# Reading changes in a minibinder against a fungal TUDOR domain protein

The target is the hypervirulence associated protein TUDOR domain-containing protein from Dothideomycetes, possibly one domain of it: MPRIMAPPPSGEFQIRVAKPFSGNPTHTIEVIGEPNRPAVVRVTNHKGDSTDEKTGDVPKDDVNELTQLVNTVRGFPSHPSKDVYGLDTKLELNTFEIQWASDDDDNATDEVGGETKDDFKRVVDSIEALARQFAKNDSAI

The starting binder has 81 residues: SRRRLARVRRRLYRFFYELFAGTGLSDAELRRRARRFFRAYLRAFFAAIGEDVEDLSERVFERLLRFFIARFELRLRRRRA

Co-folded model of the target and the binder:
């Protein structure tokens, strides 16, 4: 029986972008929600001694478009220590059913095809665009 | 099993809410307790879909815990704002 045949009641997910690829992140974007409902986007920046955090609501239609796009990364190559996508960026898709991250060590490969790199970049760019559009303040949930 | 998952999830959220409501515990002790309760939730969830939580790598478990805590923190902010 495939795990995706009967999805659990939660449907909850986290999509996370973190920079840099190596070490502690100084910039993170998290999109947290459920399919077919608005989600929360949270952007965290560390600059020297300070931490800046902004949040916002992502409309349902934007959530659905993002999750469709992010589902394409579920089978992509990963590497725990090498930035094989060339963006100095970690990308994570976390649900209780499916877990994928660009820094996973299960499917480590040293090379990624150009089309796959382009798709990864499109996903990261889309998340960054949503963050710029919707993450405007600290009090919104 | 869907009803059981909903009950376990509600208990987990109640636990986190009560824990963060000023227990006086250290961050390390809170993290240990949160980890224990979250593993129990995942065990119930995985059992409902025919999987075993003990098959998760520690790396994946920590990502799921971070995900859960992040979702819980966002819910707390709604109540504080």

The site spans target strands carrying Q14, I32, E34, V40, E92 and Q99, and loops carrying E12, R37, F96, D104 and D106. The starting binder cannot be placed on the target with confidence. All structures and binding effects here are computed, with nothing measured in a laboratory. Each mutant changes the binder and is compared with the working design, the best so far.

## 1. L42V/L56F

Binder L42 in helix 2 and L56 in a loop have no known partners. What happens when one shrinks and the other turns aromatic?

The mutant scores below the working design. Its placement remains uncertain, so contacts offer no explanation.

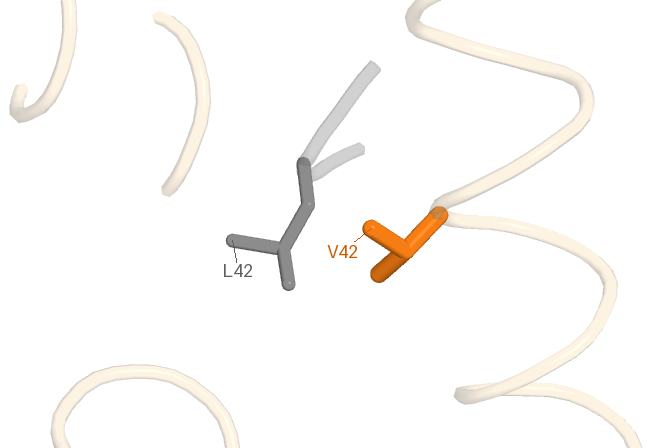
L42V, with the old binder laid onto the new pose and no target residue near enough to draw; close-ups show old side chains gray, new ones orange and target residues blue. Each close-up shows one of several predicted models, with close polar atoms joined by dashes; a bond that most other predictions lack is treated as absent in the text.

## 2. L64Y/R66H/A70I

These helix 3 positions also lack established contacts. How do two larger side chains and one fewer positive charge fare?

Predicted affinity is lower. No reliable pose emerges, and the three effects cannot be separated.

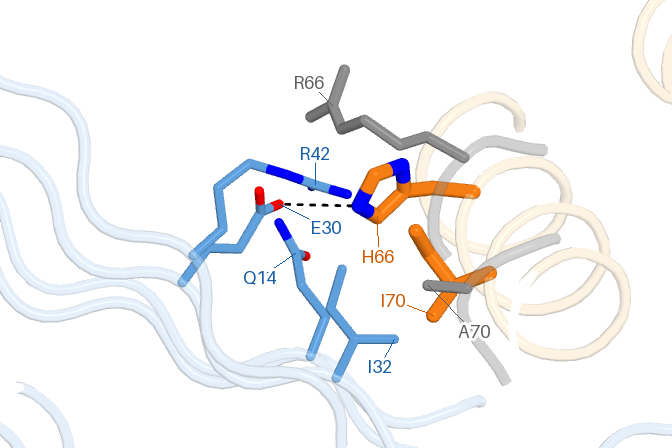
R66H and A70I near target Q14, E30, I32 and R42, with the old binder laid onto the new pose.

## 3. F45E/R66K

With their partners unknown, what follows when F45 in helix 2 turns acidic and R66 swaps one positive side chain for another?

This pair is inferior by the score. The binder is still not reliably placed, leaving the cause open.

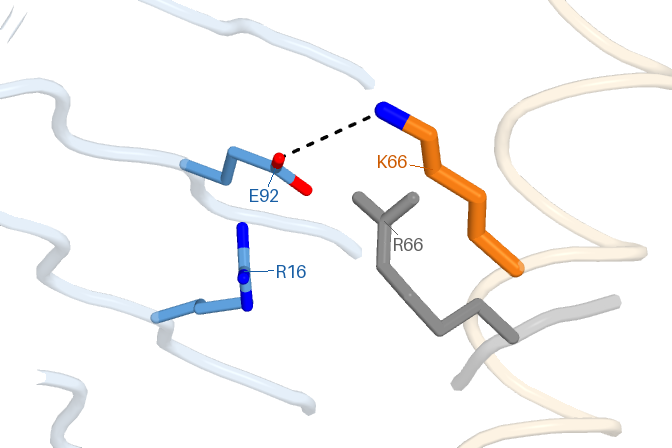
R66K near target R16 and E92.

## 4. A70W/A81S

Neither A70 nor the terminal A81 has a defined contact. What do a large ring and a hydroxyl bring?

The mutant scores below the working design, again without a dependable pose to interpret.

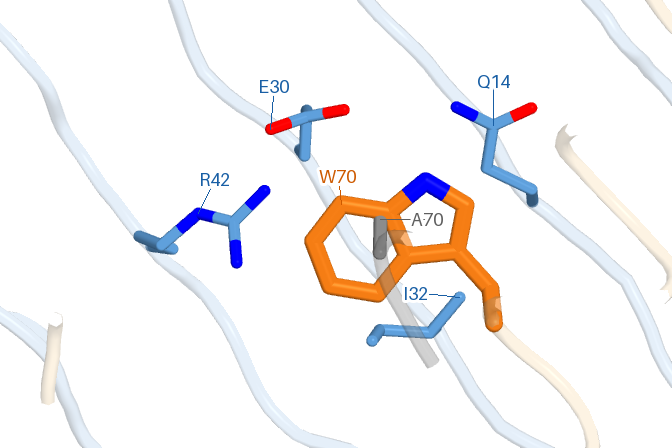
A70W near target Q14, E30, I32 and R42.

## 5. A44H

A44 in helix 2 has no known partner. Does a polar ring there matter?

Predicted affinity is lower. Histidine favors helices less than alanine, but the uncertain pose supports no firm explanation.

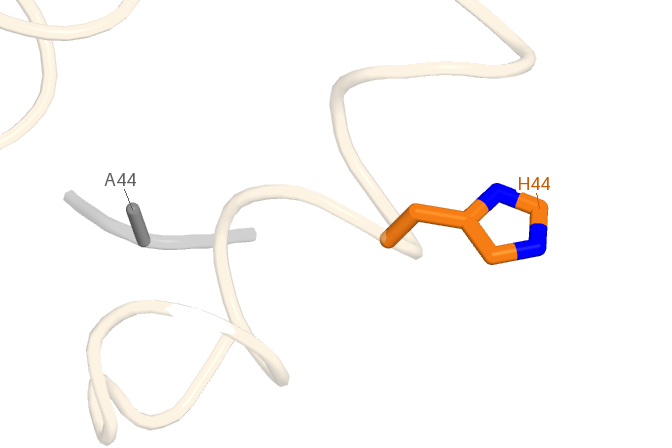
A44H, with the old binder laid onto the new pose and no target residue near enough to draw.

## 6. F67L

F67 in helix 3 has no established contacts. How does a smaller hydrophobe compare?

Leucine is inferior by the score. Lost aromatic surface could be responsible, though the pose is too uncertain to tell.

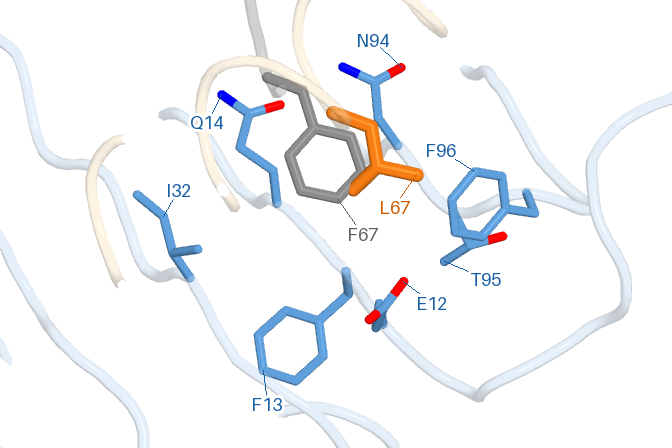
F67L amid target E12, F13, Q14, I32, N94, T95 and F96.

## 7. V60K

V60 in helix 3 has no assigned partner. What does a long, positive side chain do here?

The mutant scores above the starting binder and becomes the working design. A confident pose appears, with K60 forming a salt bridge to target D106. Pairing with this acidic loop probably helps fix the binder's position.

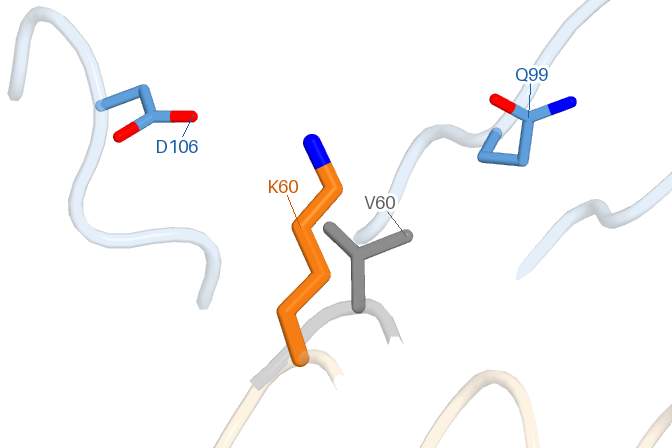
V60K beside target Q99 and D106.

## 8. R66Q

Binder R66 forms a salt bridge with target E92 but also presses against the like-charged target R16. What happens when it turns neutral?

Predicted affinity is far lower, and the pose becomes uncertain. In this design, the bridge seems to outweigh the repulsion.

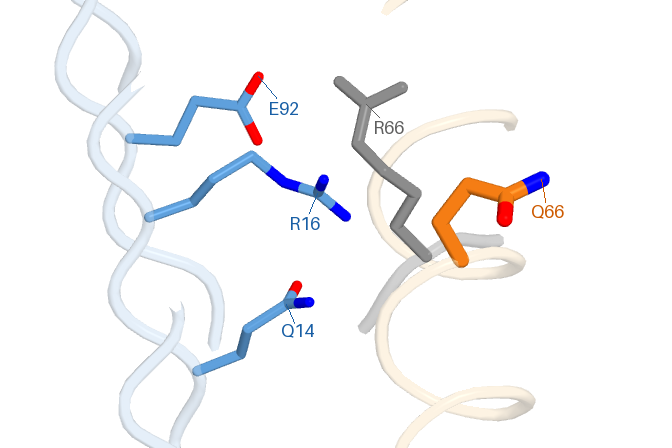
R66Q near target Q14, R16 and E92.

## 9. A44H/R66Q

Binder A44 makes no lasting target contact, while R66 lies against target R16 and E92. How do these changes behave together?

The pair scores far below the working design and cannot be placed reliably. R66Q alone does the same, so it probably accounts for the loss.

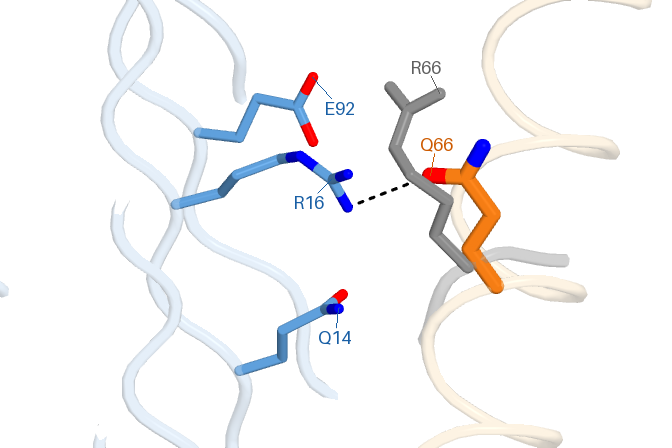
R66Q in the double mutant, near target Q14, R16 and E92.

## 10. F20K/Y41K/A48L

Binder F20 in helix 1 touches target P2. In helix 2, Y41 meets target A6 and P7, and A48 meets target F96. What do two lysines and a leucine do?

The mutant is far inferior by the score, and confidence in the pose is lost. Replacing aromatics with charges may disrupt these contacts or the binder's core, but no change is isolated.

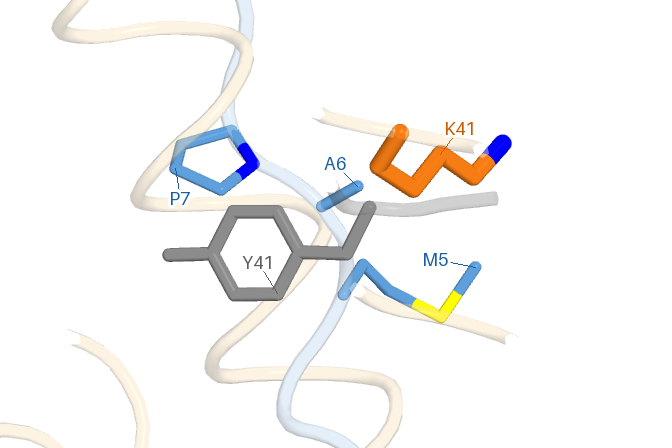
Y41K near target M5, A6 and P7, with the mutant laid onto the earlier pose.

## 11. F45L/R63N/R71M

Binder F45 touches target F96. In helix 3, R63 meets target E92 and A101 and pairs with D104, while R71 meets target P7 and F96 and pairs with E12. What follows from trimming all three?

Predicted affinity is higher, making this the working design. L45 leaves the interface, N63 rests against target N94 and Q99, and M71 still touches target E12. The pose shifts: helix 1 gains contacts with target F96 and E97, while contacts with target P2, I4 and A6 disappear. The new seating may outweigh two lost salt bridges, though the credit cannot be divided.

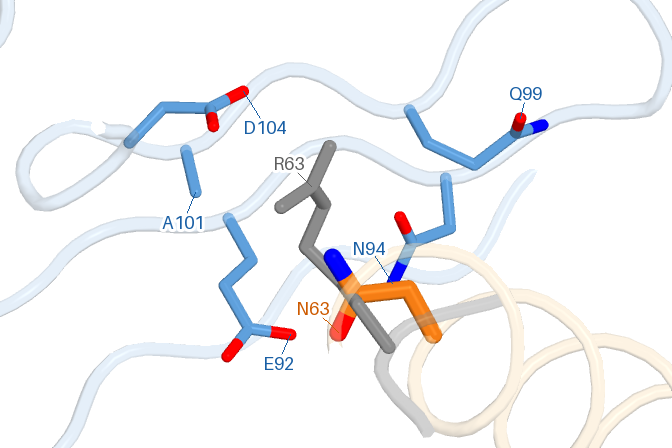
R63N near target E92, N94, Q99, A101 and D104.

## 12. A44H/R66Q

Binder A44 still has no regular partner, and R66 still bridges to target E92 beside R16. How does this pair fare in the present design?

It scores above the working design and is carried forward. H44 stays off the interface, and Q66 only grazes target Q14. As the pose shifts, binder R10 takes over from R9 in pairing with target E12, and R9 hydrogen-bonds to the target F96 backbone. The three preceding changes may have made this bridge to E92 dispensable, so that relieving repulsion now pays.

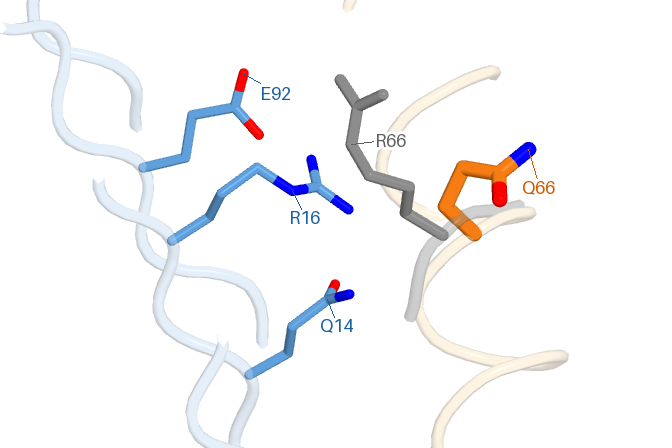
R66Q near target Q14, R16 and E92.

## 13. N63R/F68V/R80L

In helix 3, N63 touches target Q99, F68 touches target F96, and R80 has no lasting partner. What is the combined effect?

Predicted affinity is far lower. R63 meets target E92 and bridges to D104, V68 loses target F96, and L80 stays free. The pose shifts, breaking the bonds that binder R9 and R10 just gained. Both the smaller hydrophobe and this displacement may contribute.

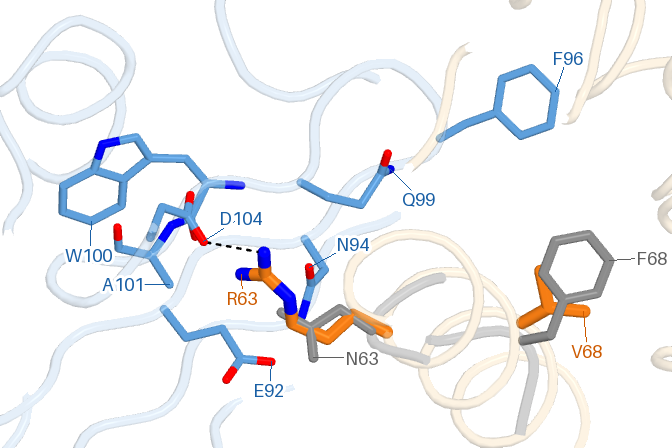
N63R and F68V near target E92, F96, Q99 and D104.

## 14. A34S/N63R

Binder A34 in helix 2 is off the interface, and N63 rests on target Q99. How do serine and arginine compare?

They are far inferior by the score. S34 finds no partner, while R63 keeps target Q99, touches E92 and pairs with D104. The binder shifts, and helix 1 loses contacts with target E12, F96 and E97. Arginine is the likelier cause, though serine could weaken its helix.

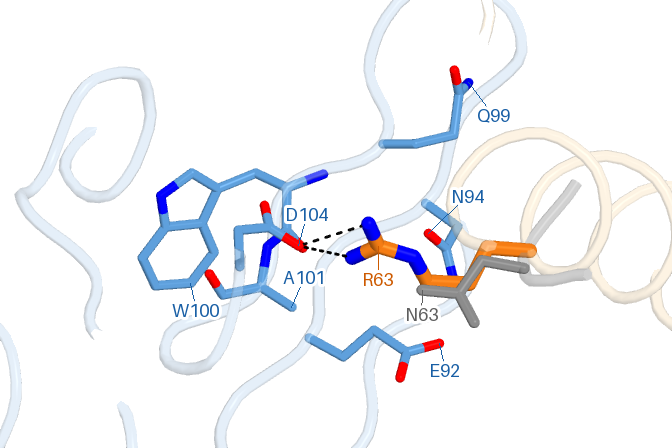
N63R near target E92, Q99 and D104.

## 15. R10L/F67K/R77I

Binder R10 hydrogen-bonds to target S10, touches F96 and pairs with E12. F67 nestles among target E12, F13, Q14, N94, T95 and F96. R77 touches target V40 and pairs with D57. What does swapping charged and hydrophobic character do?

The mutant scores far below the working design and has no dependable pose. Removing two salt bridges while putting a charge in an enclosed aromatic position could each be costly.

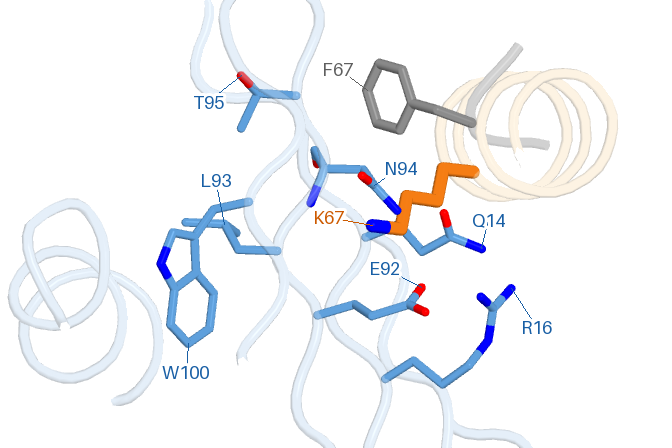
F67K near target Q14, R16, E92, N94 and T95, with the mutant laid onto the earlier pose.

## 16. R3H/L74W/R78W

Binder R3 has no regular partner, and L74 lies on target I32 and G33. R78 pairs with target E34, hydrogen-bonds to the P38 backbone and abuts the like-charged R37. How do three rings fare?

Predicted affinity is far lower. H3 remains free. W74 adds a hydrogen bond to the target I32 backbone and reaches E34, R37 and V40, but W78 keeps only target R37, and binder A70 loses target I32. Broader contact may not repay the loss of R78's polar bonds.

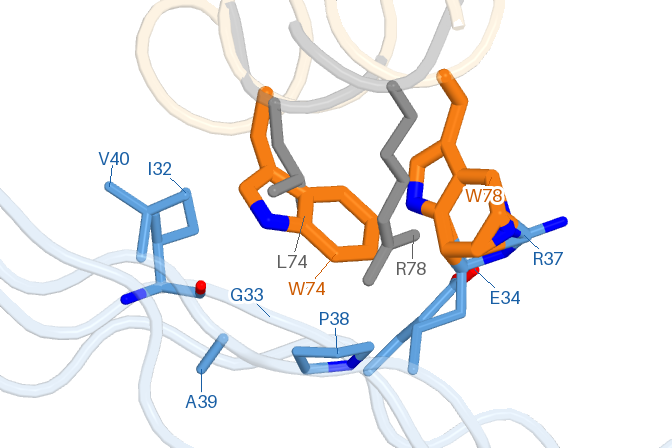
L74W and R78W near target I32, G33, E34, R37, P38 and V40.

## 17. A6G/R9A

Binder A6 touches target F96 and E97, while R9 lies against F96 and hydrogen-bonds to its backbone. What happens when both shrink?

The mutant scores about level with the working design, which is retained. G6 only brushes target F96, A9 still touches it, and binder R10 and Y13 lose it. Binder R2 may compensate through new hydrogen bonds to target Q99 and the F96 and E97 backbone.

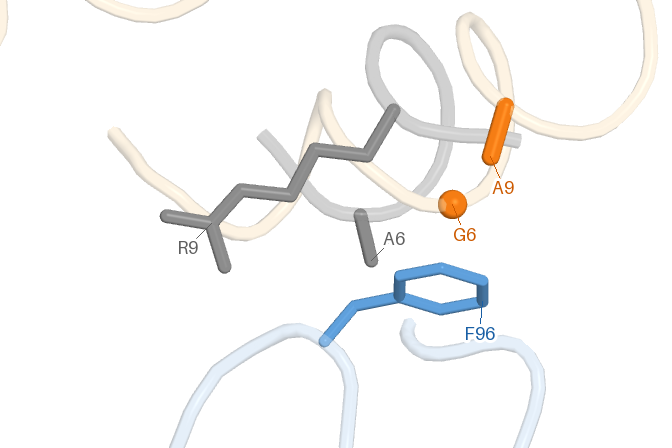
R9A and A6G beside target F96, with the old binder laid onto the new pose.

## 18. N63R/M71L

Binder N63 touches target Q99, and M71 touches target E12. What do arginine and a branched hydrophobe do together?

The mutant is inferior by the score. L71 adds target I32 and F96, while R63 trades target Q99 for E92 and a bridge to D104. The pose shifts, and binder R59 loses its bridge to target E92. Arginine at 63 may again unsettle the fit, although it is never changed alone.

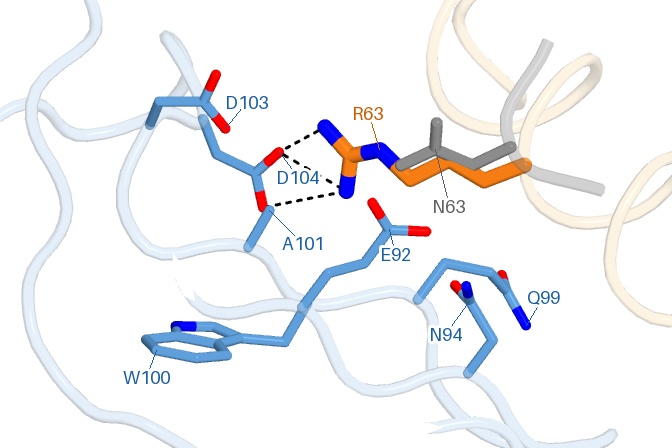
N63R near target E92, Q99, D103 and D104.

## What the predictions favor

The best design is mutant 12, carrying A44H/F45L/V60K/R63N/R66Q/R71M. It scores far above the start, with a confident predicted interface: SRRRLARVRRRLYRFFYELFAGTGLSDAELRRRARRFFRAYLRHLFAAIGEDVEDLSERKFENLLQFFIAMFELRLRRRRA

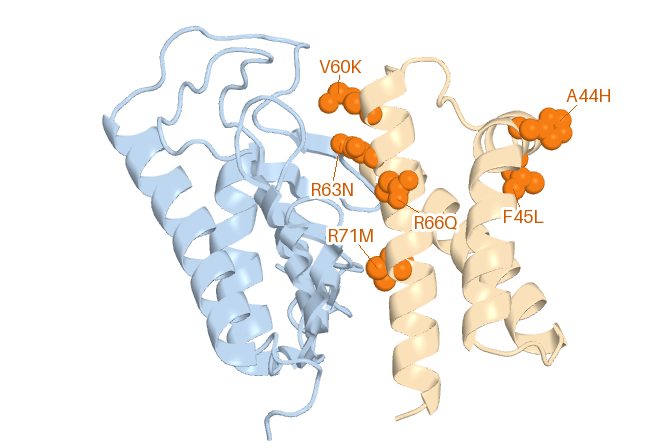
The final complex, with the target pale blue, the binder pale orange and side chains that differ from the start as orange spheres.

Binder helices 1 and 3 carry the interface. The predictions favor a hydrophobic center, with aromatic F67 between the target's E12–Q14 and N94–F96 segments. Binder Y13 and F68 meet target F96, while A70 and L74 cover target I32.

Around this center, positive side chains meet target acids. Binder K60, the only gain traced to a single change, pairs with D104 and D106. Binder R10 pairs with target E12, R59 with E92 and D103, R77 with D57, and R78 with E34.

Not every available salt bridge is worth having. The final pose favors neutral N63, Q66 and M71, though Q66 is tolerated only after F45L/R63N/R71M. Binder positions 6 and 9 accept smaller residues. The predictions argue against shrinking or charging F67 and, on evidence from combined changes, against restoring R63, shrinking F68 or placing tryptophans at 74 and 78.